Q: What are the target and the starting binder?

A: The target is an L,D-transpeptidase catalytic domain from Cohaesibacter: MLALGHSLISYLKTKIFTPLSKTAALGLMLTALLGATPSFATVNDEIQIRVDLAKQKMFVSINGWKKYTWPISSAREGFDTPEGLYRPTRMYETYRSKEYNNAPMPYSIFFYRGYAIHGTSAVKSLGTPASHGCIRLDPDNAKQLYELVDVNGKNNTRVFIH

The binder is a nanobody, numbered sequentially along its chain: QVQLVESGGGSVQAGGSLRLSCAASGVIFSILAMGWFRQAPGKQREFVAAITGDGGKTYYADSVKGRFTITRDNAKNTMYLQMDSLKPEDTAVYYCNALILGLNGGARSYWGQGTQVTVSS

Q: Where is the site?

A: Mostly on target strands bearing E46, Q48, R50, W65, L85, R158 and F160, along with loop residues such as N63, G64, E83 and R87. All structures and binding changes here are computed, not measured. Each variant is built on and compared with the incumbent, the best design so far.

Q: What do A to K at position 50 and R to Q at position 108 do to binding?

A: They greatly weaken predicted binding. In CDR2, A50 rests against target L85; in CDR3, R108 lies along target N63 and G64. The variant has no reliable pose. Lysine may crowd a greasy spot, or the arginine's charge may be missed.

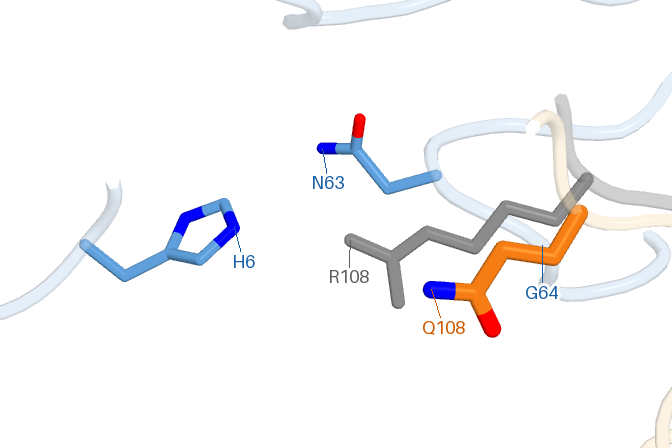
R to Q at position 108 near target N63 and G64, overlaid on the earlier pose, with the old side chain gray, the new orange and target residues blue. The close-ups each come from a single predicted structure, whose polar contacts are dashed; the text goes by what most predictions agree on, which may be fewer bonds.

Q: Suppose I introduce G to S at position 56 and S to E at position 109. What happens?

A: Predicted binding increases, making this the incumbent. CDR3's 109 trades hydrogen bonds with target E46 and Q48 for packing and a salt bridge with target R158. The pose shifts, and binder L32 loses its packing on target R50. CDR2's 56 makes no lasting contact either way, so the charge pair is the likelier cause, though untested alone.

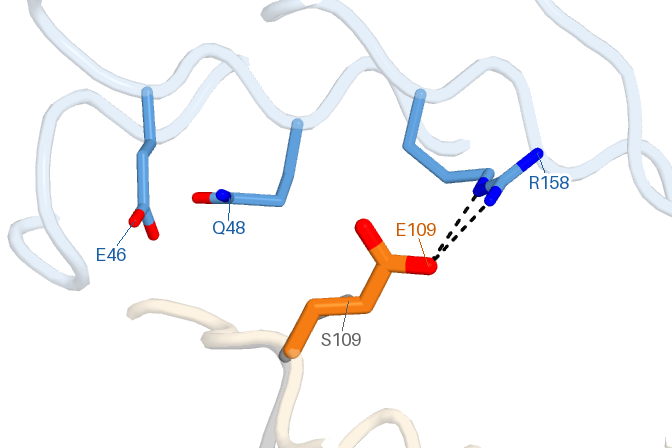
S to E at position 109, with target E46, Q48 and R158.

Q: Is binding diminished with A to F at position 50 and L to I at position 99?

A: Yes, sharply in the prediction, with no dependable pose. Phenylalanine may be too large where A50 meets target L85, or isoleucine's branching may spoil the fit of CDR3's L99 against target F160.

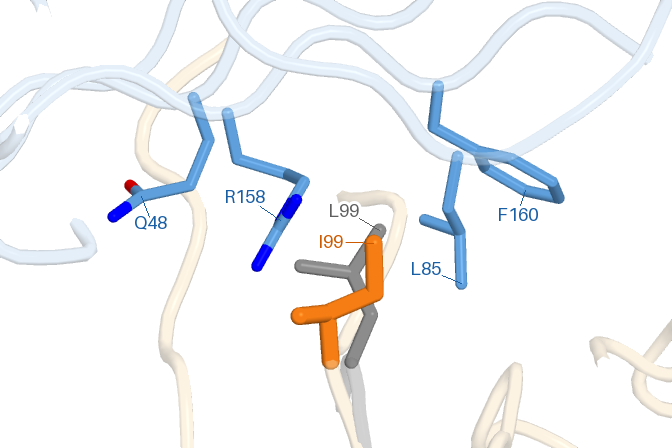
L to I at position 99, overlaid near target Q48 and F160.

Q: Would I regret ordering G to L at position 106 with R to I at position 108?

A: Probably; modelled binding gets much worse, and placement is uncertain. CDR3's G106 only grazes target S61 and G64 through K66, perhaps leaving no room for leucine. Isoleucine also cannot reproduce R108's side-chain hydrogen bond to the target N63 backbone.

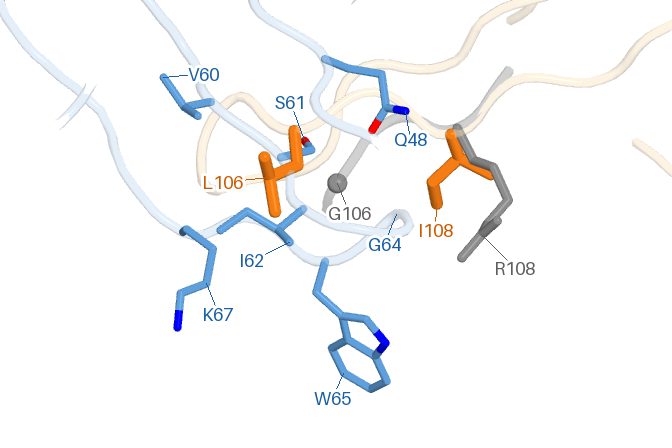
G to L at position 106 and R to I at position 108, overlaid near target S61, G64 and W65.

Q: Do L to Q at position 32 and E to Q at position 109 strengthen binding?

A: No, predicted binding gets far weaker, without a convincing pose. CDR1's L32 only brushes target R50 and F160, whereas E109 pairs with target R158. Losing that charge is the stronger suspect, but the mutations come together.

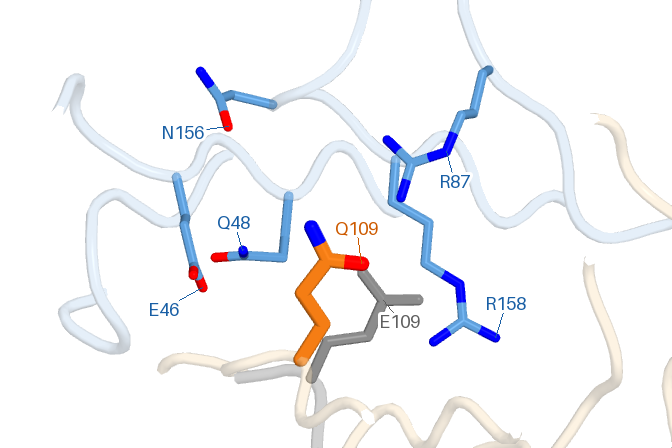
E to Q at position 109, with target R87 and R158.

Q: How does N to G at position 104 change affinity?

A: The prediction is that it rises, so this becomes the incumbent. CDR3's N104 packs against target W65; glycine instead forms a backbone-to-backbone hydrogen bond with target K66, while binder G106 gains another with target G64. Glycine's flexibility plausibly lets the loop settle against the target's backbone.

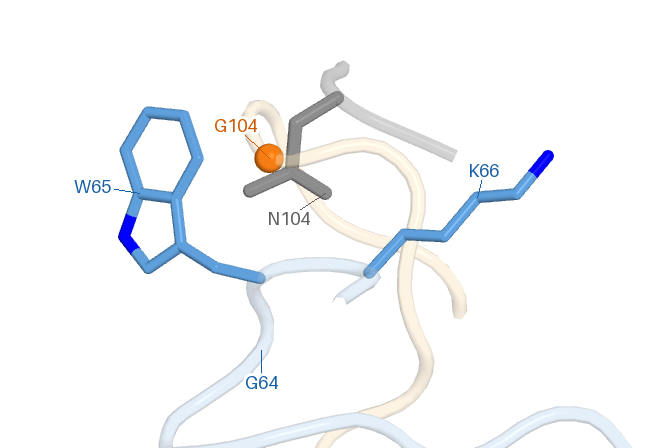
N to G at position 104, with target G64, W65 and K66.

Q: What does E to Q at position 109 do alone?

A: It greatly weakens computed binding, and no trustworthy pose emerges. The incumbent's E109 forms salt bridges with both target R87 and R158. Glutamine has nearly the same shape but is neutral, which points to the charge.

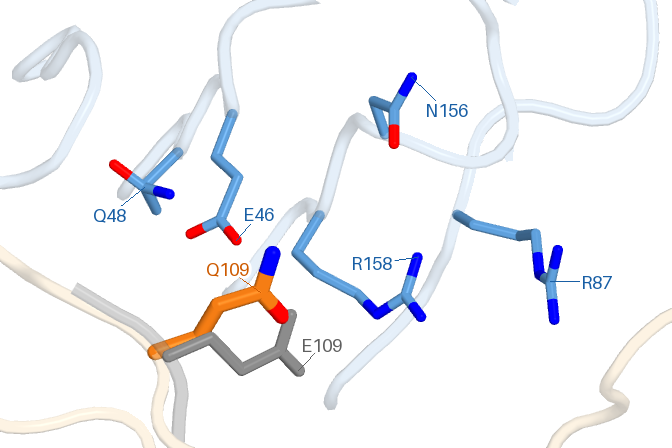
E to Q at position 109, beside target R87 and R158.

Q: What happens if I introduce Y to V at position 59 and R to F at position 108?

A: Predicted binding drops steeply, with the pose unresolved. CDR2's Y59 packs on target E83 and G84 and hydrogen-bonds to E83, while R108 now has a salt bridge with target E46. Neither replacement can make those polar links, so either could be responsible.

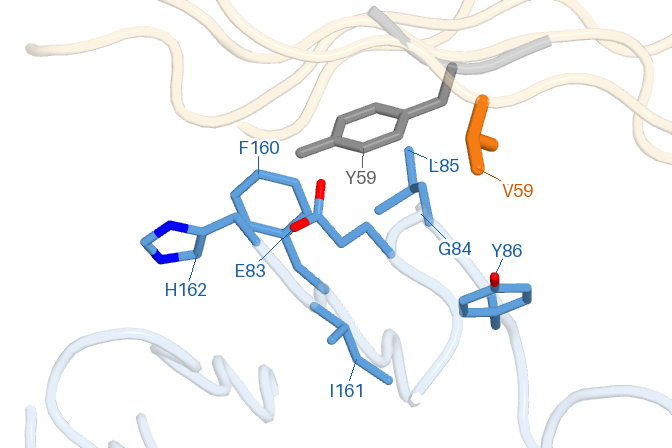
Y to V at position 59, with target E83 and G84.

Q: Is binding diminished with K to T at position 57 and R to Y at position 108?

A: Yes, heavily in the model, which finds no reliable placement. Both mutations remove a positive charge facing a glutamate: CDR2's K57 pairs with target E83, and R108 with target E46. Their effects cannot be separated here.

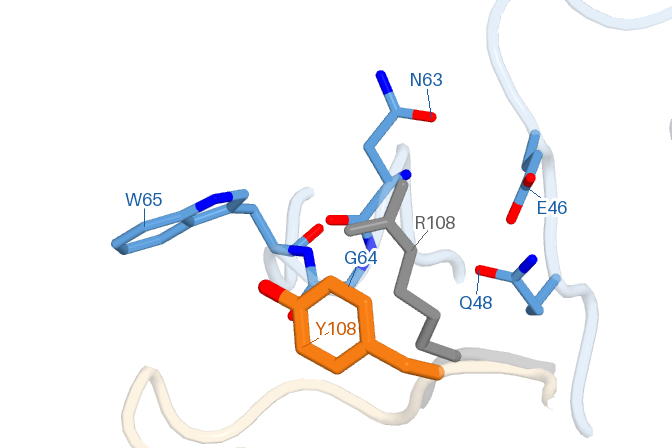
R to Y at position 108, overlaid near target E46, N63 and G64.

Q: Would I regret Y to I at position 59 with G to T at position 104?

A: Probably; expected binding is much worse. Isoleucine still packs on target E83 and G84 but loses the hydrogen bond. Threonine touches target W65 in place of the backbone bond to K66, and binder R108 leaves target G64. Packing seems a poor substitute for these bonds, though their shares are unknown.

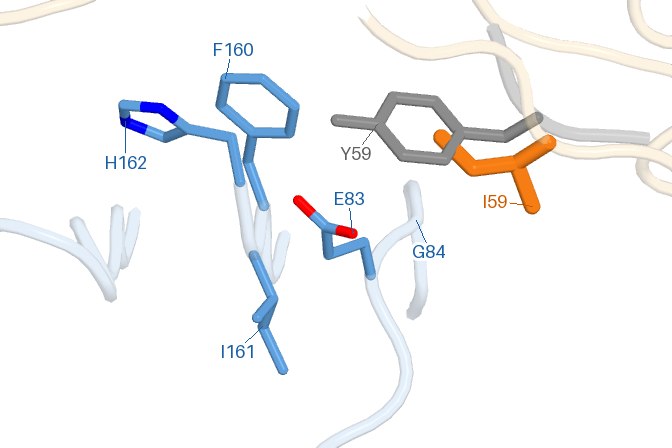
Y to I at position 59, with target E83 and G84.

Q: Does Y to N at position 59 strengthen binding?

A: No, predicted binding gets far weaker. Asparagine keeps contact with target G84 but loses E83. The pose shifts, pulling binder F47 off target L85 and binder R108 off G64. Polarity alone apparently cannot replace tyrosine's reach and ring.

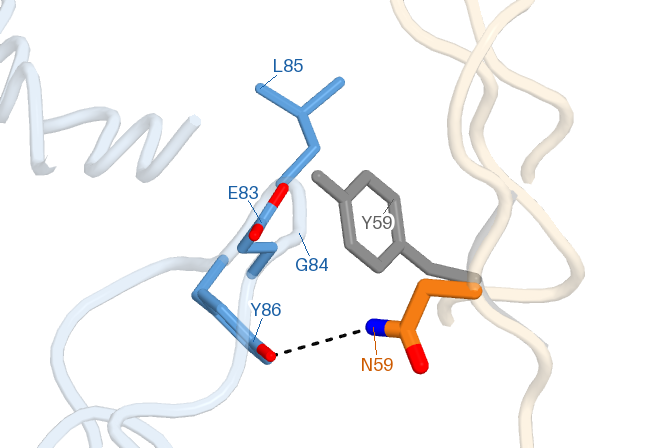
Y to N at position 59 near target E83 and G84, with the old binder overlaid on the new pose.

Q: How does R to Y at position 108 alone change affinity?

A: It is predicted to lower it greatly, leaving the pose in doubt. R108 lies along target N63 and G64 and pairs with E46. A rigid, neutral ring seems a poor replacement for a flexible, positive chain.

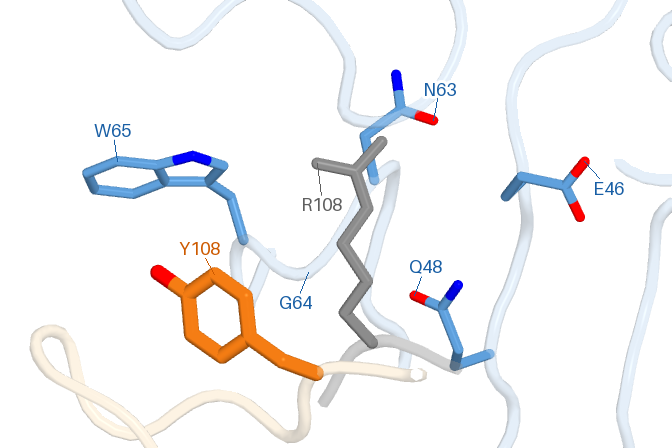
R to Y at position 108, with target E46, N63 and G64.

Q: What does E to D at position 109 do?

A: It greatly weakens modelled binding. Aspartate keeps the packing and salt bridge with target R158 and adds a hydrogen bond to target Q48, but loses target R87. In the framework, W111 gains contact with R158, while R45 ends up near the like-charged R87. Length therefore seems to matter alongside charge.

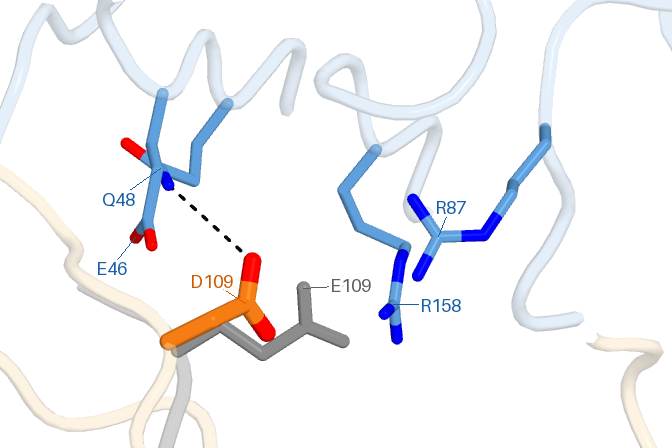
E to D at position 109, with target Q48, R87 and R158.

Q: Suppose I introduce L to P at position 32?

A: Predicted binding falls sharply, without a credible pose. In this incumbent, L32 packs on target R50. Proline is shorter and constrains the backbone, so it may distort CDR1 as well as forfeit that contact.

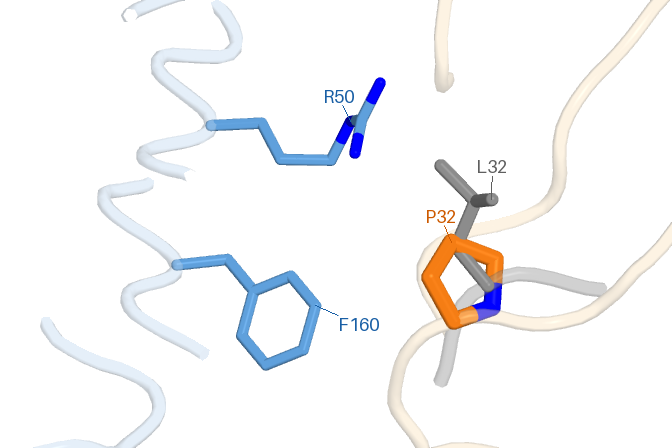
L to P at position 32, with target R50 and F160.

Q: Is binding diminished with A to E at position 33?

A: Yes, greatly in the prediction, and the placement is unsure. CDR1's A33 sits against target F160, a hydrophobic surface where burying a carboxylate is probably costly.

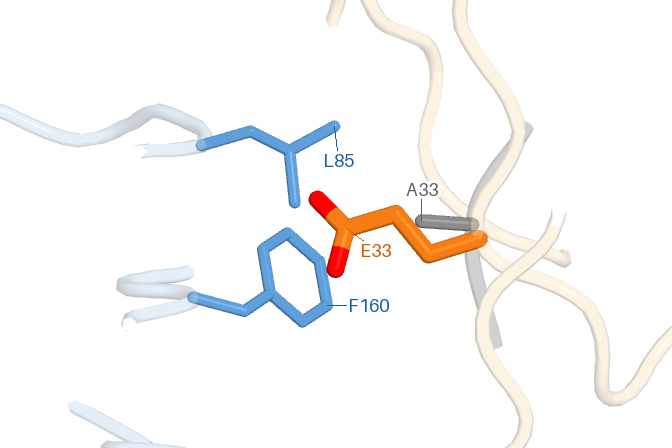
A to E at position 33, overlaid near target L85 and F160.

Q: Would I regret F to G at position 29 with A to V at position 33?

A: No, predicted binding improves, and this becomes the incumbent. Valine reaches both target L85 and F160, while CDR1's 29 has no persistent contact before or after. Binder Y59 gains target F160, and L99 gains target Q48. However, binder A50 leaves L85, and the backbone bonds from G104 and G106 disappear. Better hydrophobic filling is a plausible cause, but valine is not tested alone.

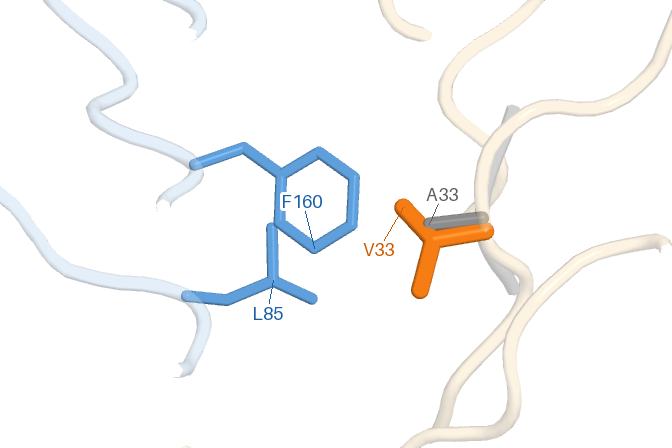
A to V at position 33, with target L85 and F160.

Q: Does K to V at position 57 strengthen binding?

A: No, computed binding gets much weaker, with no settled pose. K57 both packs against target E83 and forms a salt bridge with it; short, neutral valine probably supplies neither.

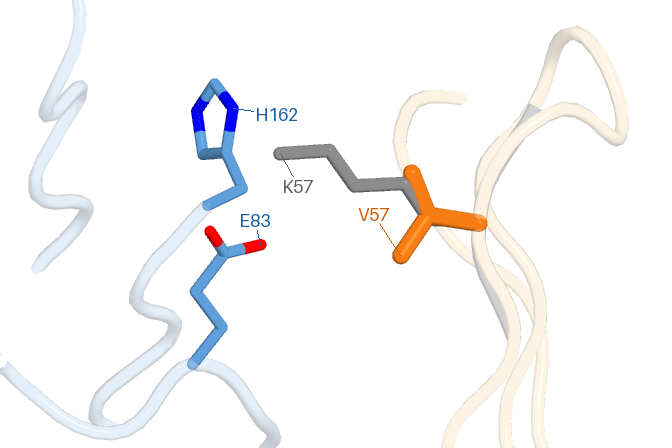
K to V at position 57, overlaid near target E83 and H162.

Q: How does R to K at position 108 change affinity?

A: Predicted affinity is about unchanged, and the incumbent stays. Lysine keeps the packing on target G64 but loses arginine's packing and hydrogen bond with target N63. Those contacts may matter less than having a long, positive side chain.

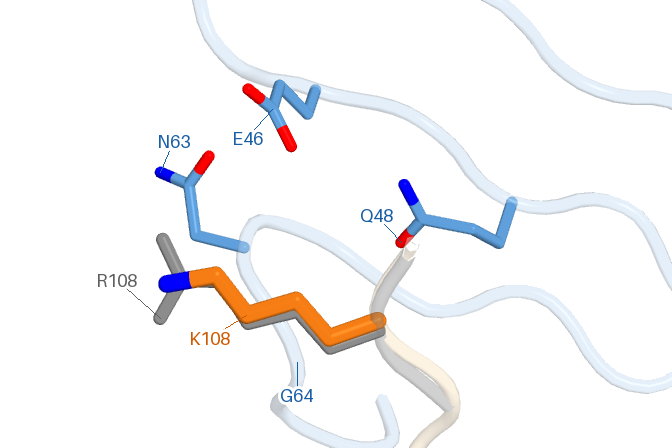
R to K at position 108, with target N63 and G64.

Q: Which design is best overall?

A: The one carrying G29, V33, S56, G104 and E109, which has a confidently modelled interface and far better predicted binding than the start: QVQLVESGGGSVQAGGSLRLSCAASGVIGSILVMGWFRQAPGKQREFVAAITGDGSKTYYADSVKGRFTITRDNAKNTMYLQMDSLKPEDTAVYYCNALILGLGGGAREYWGQGTQVTVSS

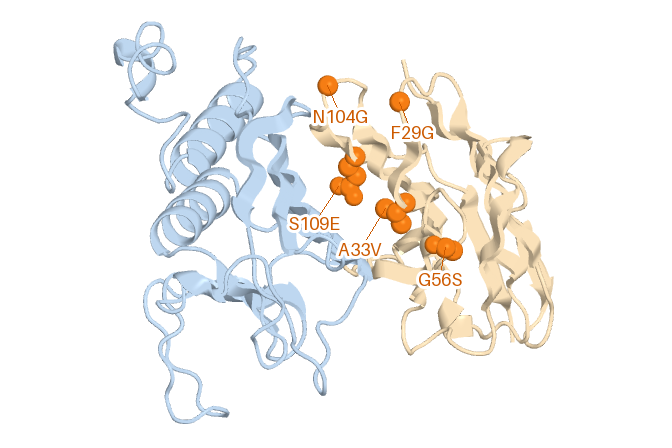
The final complex, with the target pale blue, the binder pale orange and side chains differing from the start as orange spheres.

Q: What does this target want from a binder?

A: The predictions favor a hydrophobic center flanked by matched charges. Binder V33, F37, F47 and L99 cover the patch formed by target L85 and F160, with binder L32 against target R50. Around them, the favored choices are glutamate at 109 for target R158, lysine at 57 and tyrosine at 59 for target E83, and arginine or lysine at 108 near target G64. Glycine is favored at 104, although its backbone bond does not persist.

They argue against neutralizing or shortening 109, removing the positive charge at 57 or 108, shrinking Y59, and placing glutamate at 33 or proline at 32. Larger residues at 50 and 106 also look risky, but appear only in paired mutations.